# A nanobody interface on the toxin ParE

## The surface under the binder

The surface that the nanobody covers on ParE, the plasmid stabilization protein from Gammaproteobacteria, is mostly helical, with a loop at the start of the chain along one edge. Greasy side chains form its middle, and charged ones, both basic and acidic, surround them. No nanobody described here has been made or tested: structures and outcomes alike are computed, and every effect on binding is a prediction.

Target sequence: MKPRYQLTLEAEQDLRGVFRYTLREWGSAQLERYRQALTETLNAIADGEVPRRVVSDNLPGVYVARCQHHFIFYVVPERKPPLVLAVLHERQDLVARLVERFEGY

Starting nanobody sequence: QVQLVESGGGSVQAGGSLRLSCVASGDSLSDYTVGWFRQAPGKEREGVAALKPYDGKTYYADSVKGRFTVSLDNAKNTVYLQMNSLKPEDTALYYCAAWSVLYDDWRNPDNVSYWGQGTQVTVSA

In silico complex, binder last:
């Protein structure tokens, strides 16, 4: 079955960090609960059940959704599943980190 | 980024055993779900076995339960598949795989982030 969403390499690395931190600080039960919450949010994005909020005028076409303490940044390519670009903690400078990620300017 | 290299395939008579190995380089497998898929000629790639990293749970296709064992040696960054009581229907190209803990469906090859090149297992009657 085709994935309902896809991850960039960078987003995959973000998630590894999130899961490693959660496991270390809170244990495997909390990791499983957070993994589930992330999956539910991503499936809701894929189903069009989450409003597409634009992250910044400087990043047209990049949307953001929240899952607990993290923001999920994604694009919706034409006739393709959503592509997750980043998963960043709410206390980070989100625009600066996204620009750095894409080496835009 | 992870590179996976399988070894240990070969030809064996039915009832025999083989142990497949998959050495990872470039990053540790300790944060990935890891496992094995196989593809027989003319068939789709199917999940054989998987191992979750954080709780150590293992999953097996019904056709191999009790005969195959997946394991991970973190110190060697190596995934193993011990295959016992082999049958002709186990003949396939076997692929090592690693993917994000995010995905629940261990059987779905579309969730896999890193594939090995495959190692052939041939079981003769």
């Amino acid at each position: 079955m085709k994935p309902r969403y896809q991850l960039t390499l960078e987003a995959e690395q973000d998630l590894r960090g999130v899961f490693r931190y959660t496991l270390r600080e809170w244990g495997s039960a909390q990791l499983e609960r957070y993994r589930q919450a992330l999956t539910e949010t991503l499936n809701a994005i894929a189903d069009g059940e989450v409003p597409r909020r634009v992250v910044s005028d400087n990043l047209p076409g990049v949307y953001v959704a929240r899952c607990q303490h993290h923001f999920i940044f994604y694009v919706v390519p034409e006739r393709k599943p959503p592509l997750v670009l980043a998963v960043l903690h709410e206390r980070q400078d989100l625009v600066a980190r996204l620009v750095e990620r894409f080496e835009g300017y | 980024q992870v590179q996976l290299v399988e070894s240990g395939g070969g030809s064996v008579q039915a009832g025999g055993s083989l142990r497949l190995s998959c050495v990872a380089s470039g990053d540790s497998l300790s944060d990935y779900t890891v496992g094995w898929f196989r593809q027989a000629p003319g068939k789709e790639r199917e999940g054989v076995a998987a191992l979750k990293p954080y709780d150590g749970k293992t999953y097996y296709a019904d056709s191999v339960k009790g005969r195959f064992t997946v394991s991970l040696d973190n110190a060697k960054n190596t995934v193993y598949l011990q295959m016992n009581s082999l049958k002709p229907e186990d003949t396939a190209l076997y692929y090592c795989a690693a993917w994000s803990v995010l995905y629940d469906d261990w059987r779905n090859p579309d969730n896999v982030s890193y594939w090995g090149q495959g190692t052939q297992v041939t079981v003769s009657a």

Numbering runs sequentially along each chain, so it does not follow the usual antibody schemes. In the starting model, the binder's CDR1 places Asp27 and Asp31 against the target's Arg16, with Asp31 also reaching the target's Arg20. Tyr54 of CDR2 rests on the target's Leu23 and Leu31 and hydrogen-bonds to its Glu32. CDR3 does most of the remaining work: Val101 and Leu102 meet the target's Phe19, Tyr103 lies over its Tyr5 and Leu7, and Asn108 bonds to the backbone of its Met1.

## CDR3 beside Arg35

The first step is the substitution D104N, in CDR3. It is predicted to help binding, and the variant becomes the current lead. Asp104 forms a salt bridge with the target's Arg35 but also sits close to the target's Glu32, which carries the same negative charge. Asn104 keeps a hydrogen bond to Arg35. The likely benefit is relief from the repulsion by Glu32, at the price of a salt bridge. The neighboring Leu102 loses some contacts in this model, so the gain does not come from more contact everywhere.

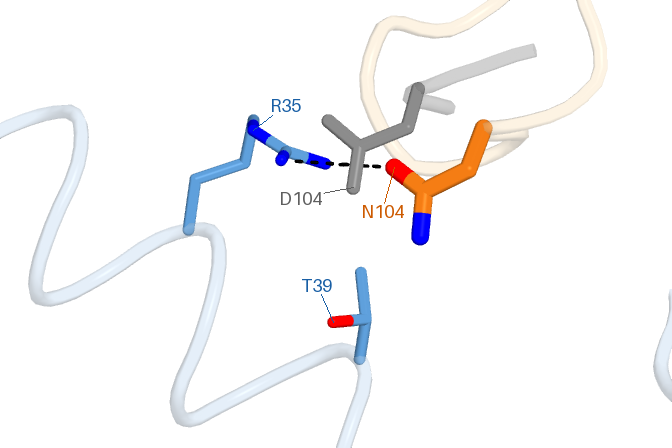
Close-up of D104N with the target's Arg35 and Thr39; the old side chain is gray, the new one orange and the target's residues blue. The close-ups each come from a single predicted structure, whose polar contacts are dashed; the discussion ignores those that don't recur across predictions.

## CDR1 and CDR2 over the helices

The next step joins two CDR1 substitutions, D31F/Y32G. The pair is predicted to compromise affinity for the target severely, and the current lead stays. In the lead, Asp31 makes salt bridges with the target's Arg16 and Arg20, and Tyr32 lies against Arg16. The variant has no placement that can be trusted, so its new contacts are unknown. Phenylalanine has no charge to offer the two arginines and glycine has no side chain at all, which plausibly strips this edge of its hold. The pair does not show which loss matters more.

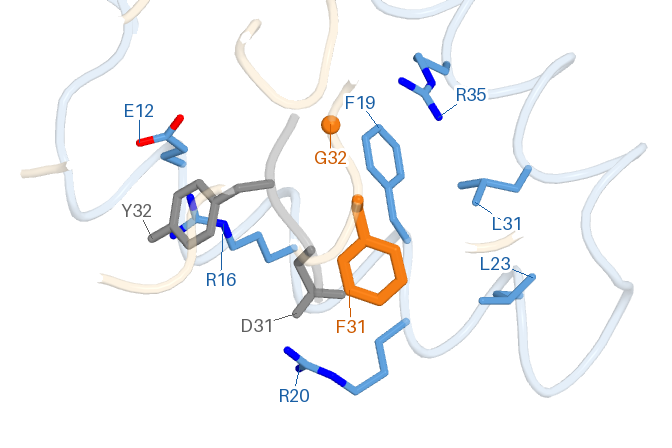
Close-up of D31F/Y32G with the target's Arg16 and Arg20 among the surrounding residues.

D31N/Y54F then changes one residue in CDR1 and one in CDR2. The grip of this variant on the target is predicted to loosen greatly, and it is not carried forward. Asp31 has the same two arginine partners as before, while Tyr54 lies on the target's Phe19, Leu23 and Leu31. No reliable pose is available for the double variant. Asparagine is close to aspartate in size but uncharged, so the lost attraction to the arginines may contribute. Phenylalanine keeps the ring of Tyr54 and drops its hydroxyl, and its share of the damage remains open.

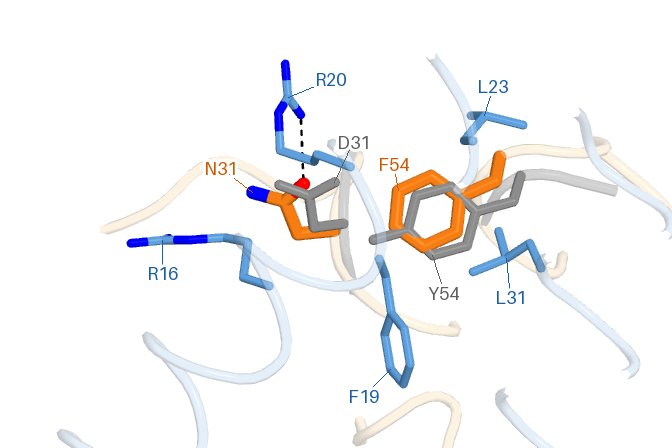
Close-up of D31N/Y54F with the target's Arg16, Phe19, Arg20, Leu23 and Leu31.

## The greasy center and its rim

Both substitutions in L102I/D110E lie in CDR3. Together they are predicted to help binding, and the variant becomes the current lead. Leu102 fills a nonpolar patch made by the target's Leu7, Leu15, Phe19 and Leu38, and its backbone bonds to Tyr5. Ile102 keeps that backbone bond and touches Tyr5, Leu7, Leu15, Leu38, Thr39 and Leu42. Asp110 bonds to the backbone of the target's Met1, whereas Glu110 rests on Pro3 instead. A nonpolar side chain of similar size plausibly suits the patch, but the two changes arrive together and the credit cannot be divided.

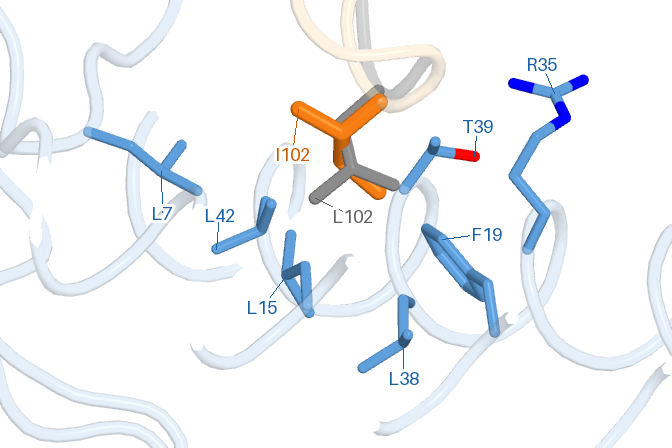
Close-up of L102I with the target's Leu7, Leu15, Phe19, Arg35, Leu38, Thr39 and Leu42.

S100H places a larger, aromatic side chain in CDR3. It is predicted to compromise affinity for the target, and the current lead is kept. Ser100 touches only the target's Glu12. His100 appears to do more, bonding to the backbone of Glu12 and lying against Glu12, Leu15 and Phe19. These added contacts do not explain the poorer result. Elsewhere, Tyr32 loses a hydrogen bond to the target's Gln13, and the binder's Lys52 and Asp55 come near target residues of like charge, Arg35 and Glu32. Those changes may offset the local gain.

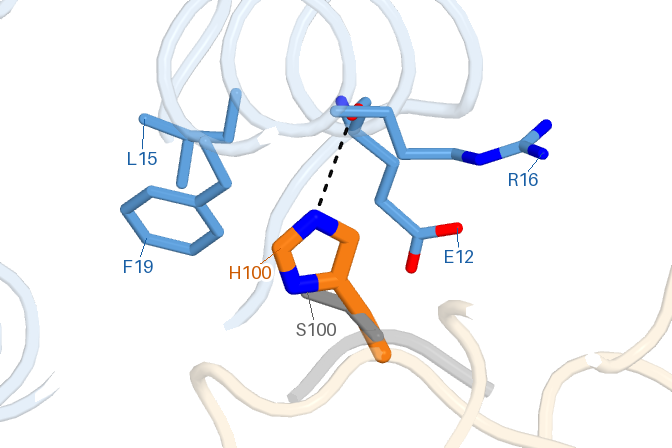
Close-up of S100H with the target's Glu12, Leu15, Arg16 and Phe19.

I102R returns to the center of CDR3. The variant's grip on the target is predicted to loosen greatly, and the lead does not change. Ile102 is surrounded by the target's Tyr5, Leu7, Leu15, Leu38, Thr39 and Leu42, a largely nonpolar setting. Arginine is long and positively charged, and burying that charge among leucines is probably costly. The modelled complex is too uncertain to show where the new side chain goes.

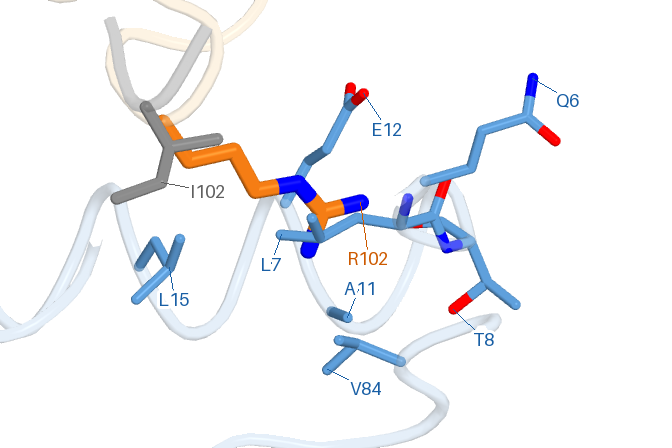
Close-up of I102R, laid onto the earlier design's pose, with the target's Gln6, Leu7, Thr8, Ala11, Glu12, Leu15 and Val84.

S100K tries a long, basic side chain beside the target's Glu12. It is predicted to hurt binding badly, and the current lead stands. On charge alone, lysine near a glutamate might look attractive, yet no dependable pose supports such a pairing. The contacts of Ser100, limited to Glu12, do not account for so large a loss. One possibility, consistent with the milder setback from histidine, is that the site has little room for a bulky side chain.

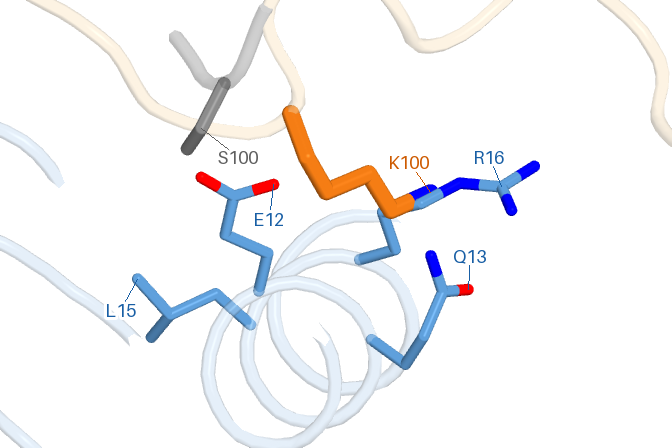
Close-up of S100K, laid onto the earlier design's pose, with the target's Glu12, Gln13, Leu15 and Arg16.

V101L/Y103D changes the residues on either side of Ile102. The pair is predicted to compromise affinity for the target severely and is set aside. Val101 lies on the target's Phe19 and Arg35 and makes a backbone hydrogen bond to Arg35. Tyr103 covers Tyr5, Gln6 and Leu7 and bonds to the backbone of Leu7. The variant's pose is unresolved. Leucine remains nonpolar, whereas aspartate replaces a broad aromatic ring with a small charged group, so the second change looks the more disruptive. The pair alone cannot prove it.

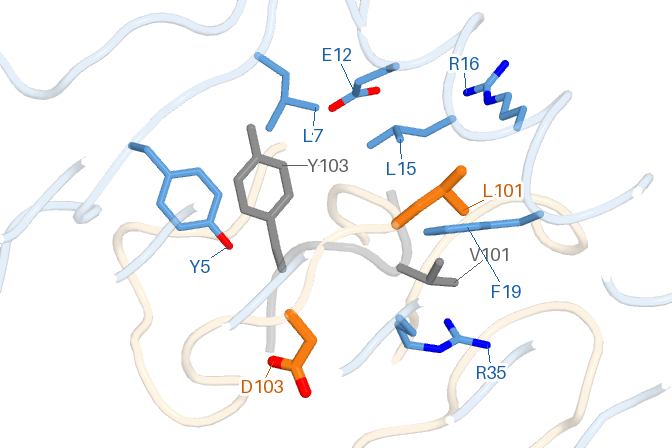
Close-up of V101L/Y103D with the target's Tyr5, Leu7, Phe19 and Arg35 among the residues drawn.

N104V/N108E alters two polar contacts in CDR3. The grip of this variant is predicted to loosen greatly, and the current lead remains. Asn104 hydrogen-bonds to the target's Arg35, and Asn108 bonds to the backbone of Met1. Valine's side chain cannot hydrogen-bond, so the link to Arg35 is probably lost. Glutamate adds length and negative charge at the other site. Without a firm pose, the two effects cannot be separated.

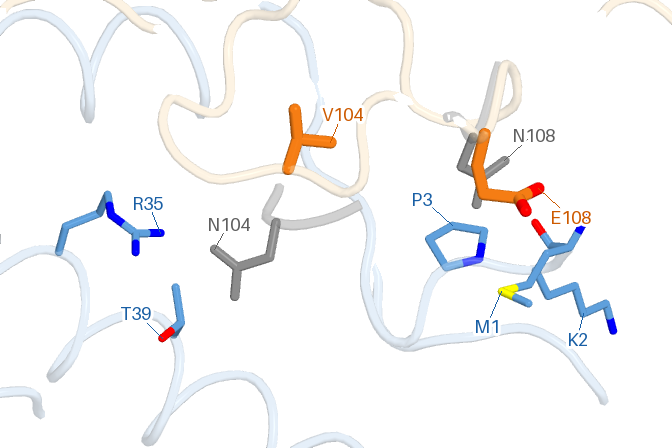
Close-up of N104V/N108E, laid onto the earlier design's pose, with the target's Met1, Lys2, Pro3, Arg35 and Thr39.

## Tyr103 and the polar contacts around it

Y103F removes a single hydroxyl group from CDR3. It is predicted to hurt binding, and the current lead is retained. Tyr103 touches the target's Tyr5, Gln6 and Leu7 and bonds to the backbone of Leu7. Phe103 still lies on Tyr5 and Leu7 but has lost both the bond and the contact with Gln6. Because this is the only substitution, the comparison suggests that the hydroxyl is useful in addition to the ring.

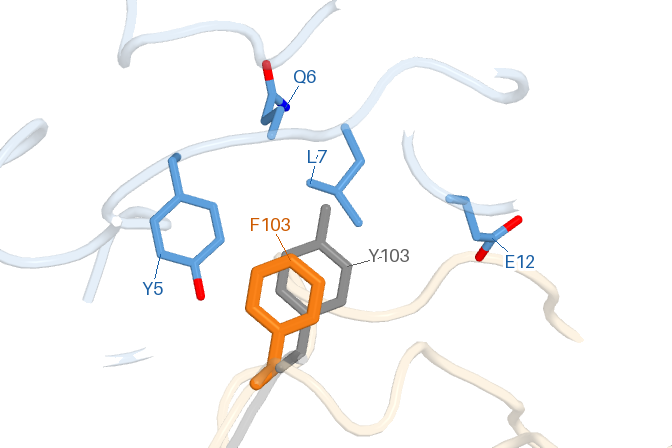
Close-up of Y103F with the target's Tyr5, Gln6, Leu7 and Glu12.

Y32F/N104G pairs a CDR1 residue with one in CDR3. It is predicted to compromise affinity for the target severely, and it is not adopted. Tyr32 hydrogen-bonds to the target's Gln13 and Arg16 and lies against Arg16, while Asn104 bonds to Arg35. Neither phenylalanine nor glycine has a side chain able to make these bonds, which probably weakens both places. The model does not settle on a pose, and the blame stays shared.

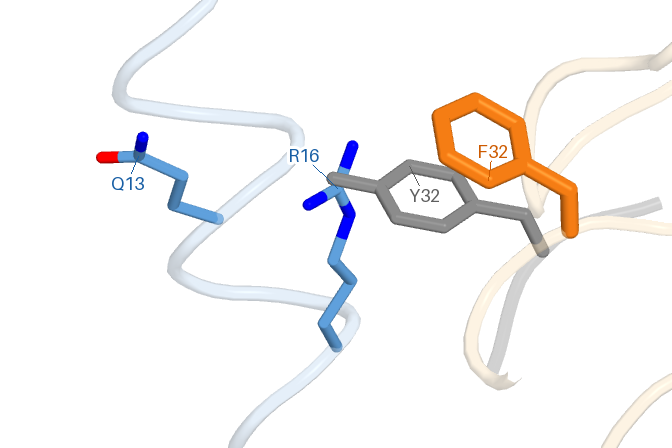
Close-up of Y32F with the target's Gln13 and Arg16.

Y103I/N104G changes two adjacent residues. The variant's grip on the target is predicted to loosen greatly, leaving the lead as it is. Isoleucine is nonpolar but has neither the ring nor the hydroxyl that Tyr103 uses on the target's loop. Glycine again removes the side chain that bonds to Arg35. Both losses plausibly count, although the lack of a credible pose prevents any apportioning.

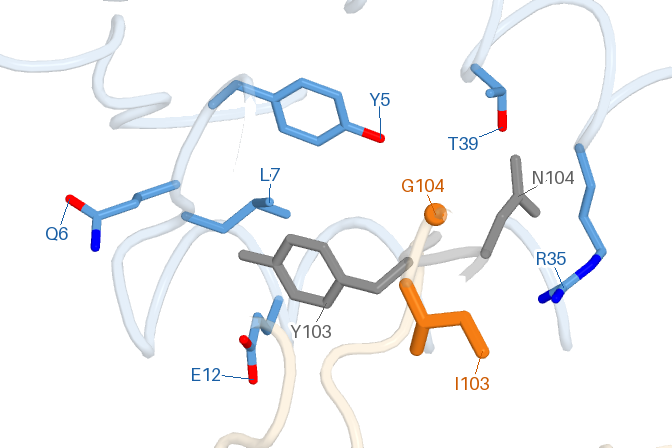
Close-up of Y103I/N104G with the target's Tyr5, Gln6, Leu7, Glu12, Arg35 and Thr39.

S100A/S113D changes two serines that both meet the target's Glu12. The pair is predicted to hurt binding badly, and the current lead holds. Ser100 touches Glu12, and Ser113 hydrogen-bonds to it. Asp113 would bring a negative charge toward a residue that is already negative, so repulsion is a reasonable suspicion. Alanine is a small change by comparison, but it is not tested separately, and the interface of the variant cannot be read with assurance.

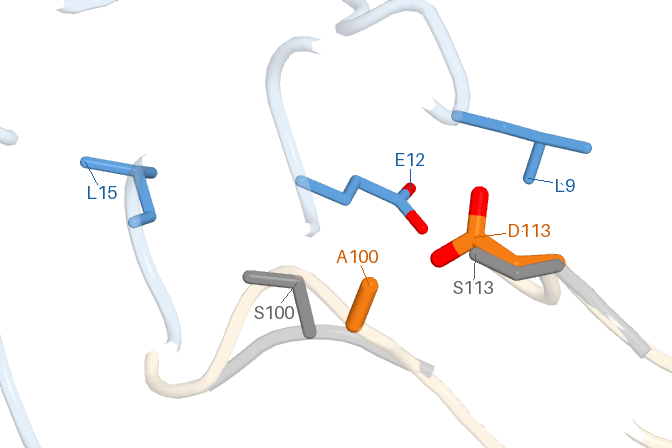
Close-up of S100A/S113D, laid onto the earlier design's pose, with the target's Leu9, Glu12 and Leu15.

V101Q/Y103T makes both flanks of Ile102 more polar. It is predicted to compromise affinity for the target severely, and the lead is unchanged. Val101 rests on Phe19 and Arg35 of the target, and Tyr103 on its Tyr5, Gln6 and Leu7. Glutamine is a poorer match for Phe19, and threonine keeps a hydroxyl but lacks an aromatic ring. Either could matter, and no clear pose distinguishes them.

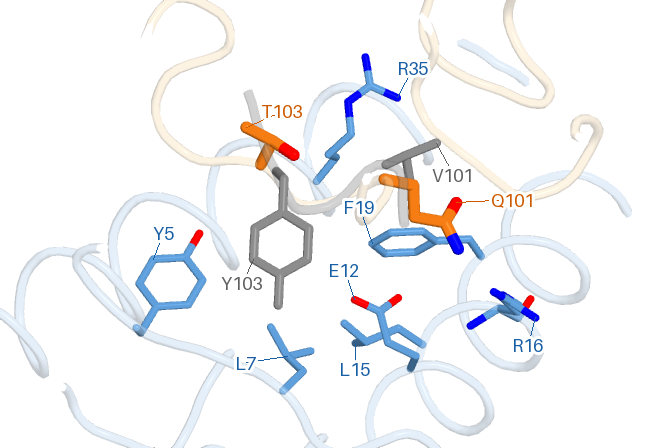
Close-up of V101Q/Y103T with the target's Tyr5, Leu7, Phe19 and Arg35 among the residues drawn.

Y103N changes Tyr103 alone. The grip of this variant on the target is predicted to loosen greatly, so it is not carried forward. Asn103 makes no lasting contact with the target, and the whole binder shifts. The salt bridges from Asp27 and Asp31 to the target's Arg16 disappear, as does the contact between Asp31 and Arg20. Asparagine is polar but small and not aromatic, which suggests that a polar group without the ring cannot hold this site.

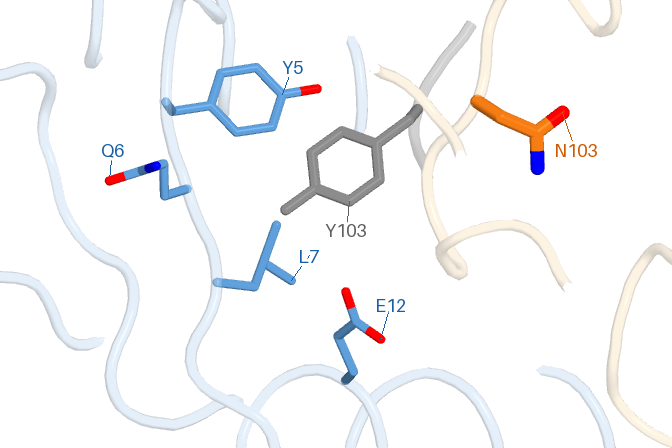
Close-up of Y103N with the target's Tyr5, Gln6, Leu7 and Glu12.

## CDR2 and the Phe19 contact

D55N/V101M combines a CDR2 substitution with one in CDR3. The pair is predicted to help binding, and the variant becomes the current lead. Asp55 has no steady contact, and Asn55 makes only a glancing one with the target's Ser28. Met101 keeps the contact with Phe19 and the backbone bond to Arg35 but no longer lies against Arg35. Tyr54 gains a hydrogen bond to Glu32, while Asp31 loses its salt bridge to Arg16. Methionine's nonpolar side chain plausibly suits Phe19, though the share due to each substitution is unresolved.

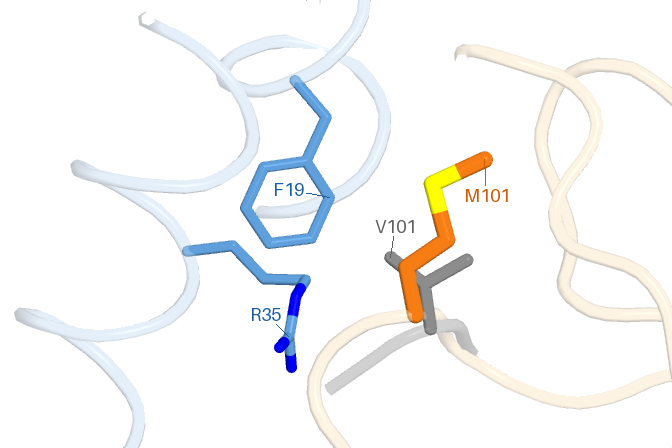
Close-up of V101M with the target's Phe19 and Arg35.

## The start of the target chain

Y103L/N108I puts nonpolar side chains at two CDR3 positions facing the target's first residues. It is predicted to compromise affinity for the target, and the current lead is kept. In that lead, Tyr103 lies on Tyr5 and bonds to its backbone, and Asn108 does the same with Met1. Leu103 and Ile108 keep the touching contacts but lose both hydrogen bonds, a likely reason for the decline. New contacts to Arg20 from Asp27 and Asp31 do not make up for it.

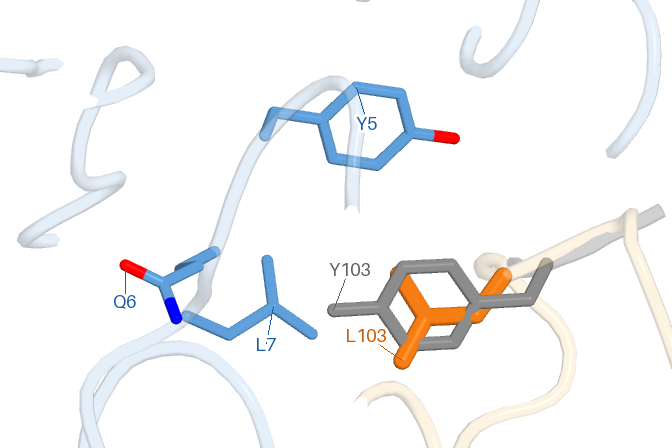
Close-up of Y103L with the target's Tyr5, Gln6 and Leu7.

## The final interface and its lessons

The best design overall is therefore the one carrying D55N, V101M, L102I, D104N and D110E. Its predicted binding is far better than that of the starting nanobody.

Final nanobody sequence: QVQLVESGGGSVQAGGSLRLSCVASGDSLSDYTVGWFRQAPGKEREGVAALKPYNGKTYYADSVKGRFTVSLDNAKNTVYLQMNSLKPEDTALYYCAAWSMIYNDWRNPENVSYWGQGTQVTVSA

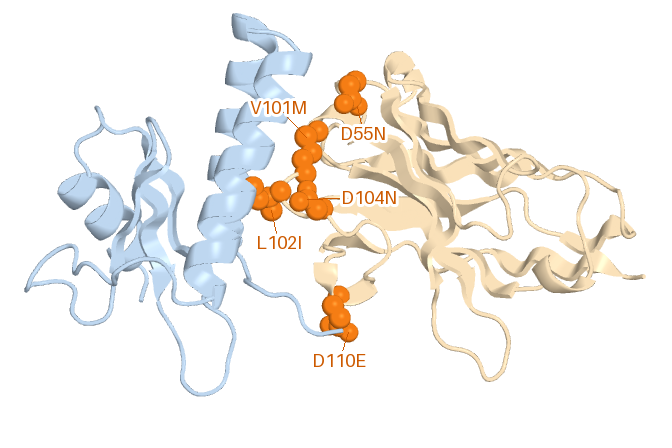
The whole final complex, with the target pale blue, the binder pale orange and the side chains that differ from the start shown as orange spheres.

The predictions favor a binder that fills the target's greasy center and satisfies the charges around it. At position 102 they favor a nonpolar side chain such as isoleucine or leucine, set among Tyr5, Leu15, Phe19, Leu38 and Leu42; arginine alone is severely unfavorable there. At 103 they favor tyrosine, with both its ring and its hydroxyl: losing only the hydroxyl is harmful, and asparagine is much worse. Position 101 accepts valine or methionine against Phe19, while leucine and glutamine are seen only beside changes at 103.

Around this center, the predictions favor asparagine at 104, which reaches Arg35 without adding a negative charge near Glu32. Asp27 and Asp31 suit the basic Arg16 and Arg20, and Tyr32 and Tyr54 add polar and aromatic contacts. The case for keeping Asp31, Tyr32, Tyr54 and Asn108 rests on paired substitutions, so it is less certain. Serine is the best choice seen at 100, where histidine and especially lysine do worse. What to avoid, then, is charge in the greasy center, bulk at 100, loss of the Tyr103 ring and, more tentatively, extra negative charge near Glu12 or Glu32.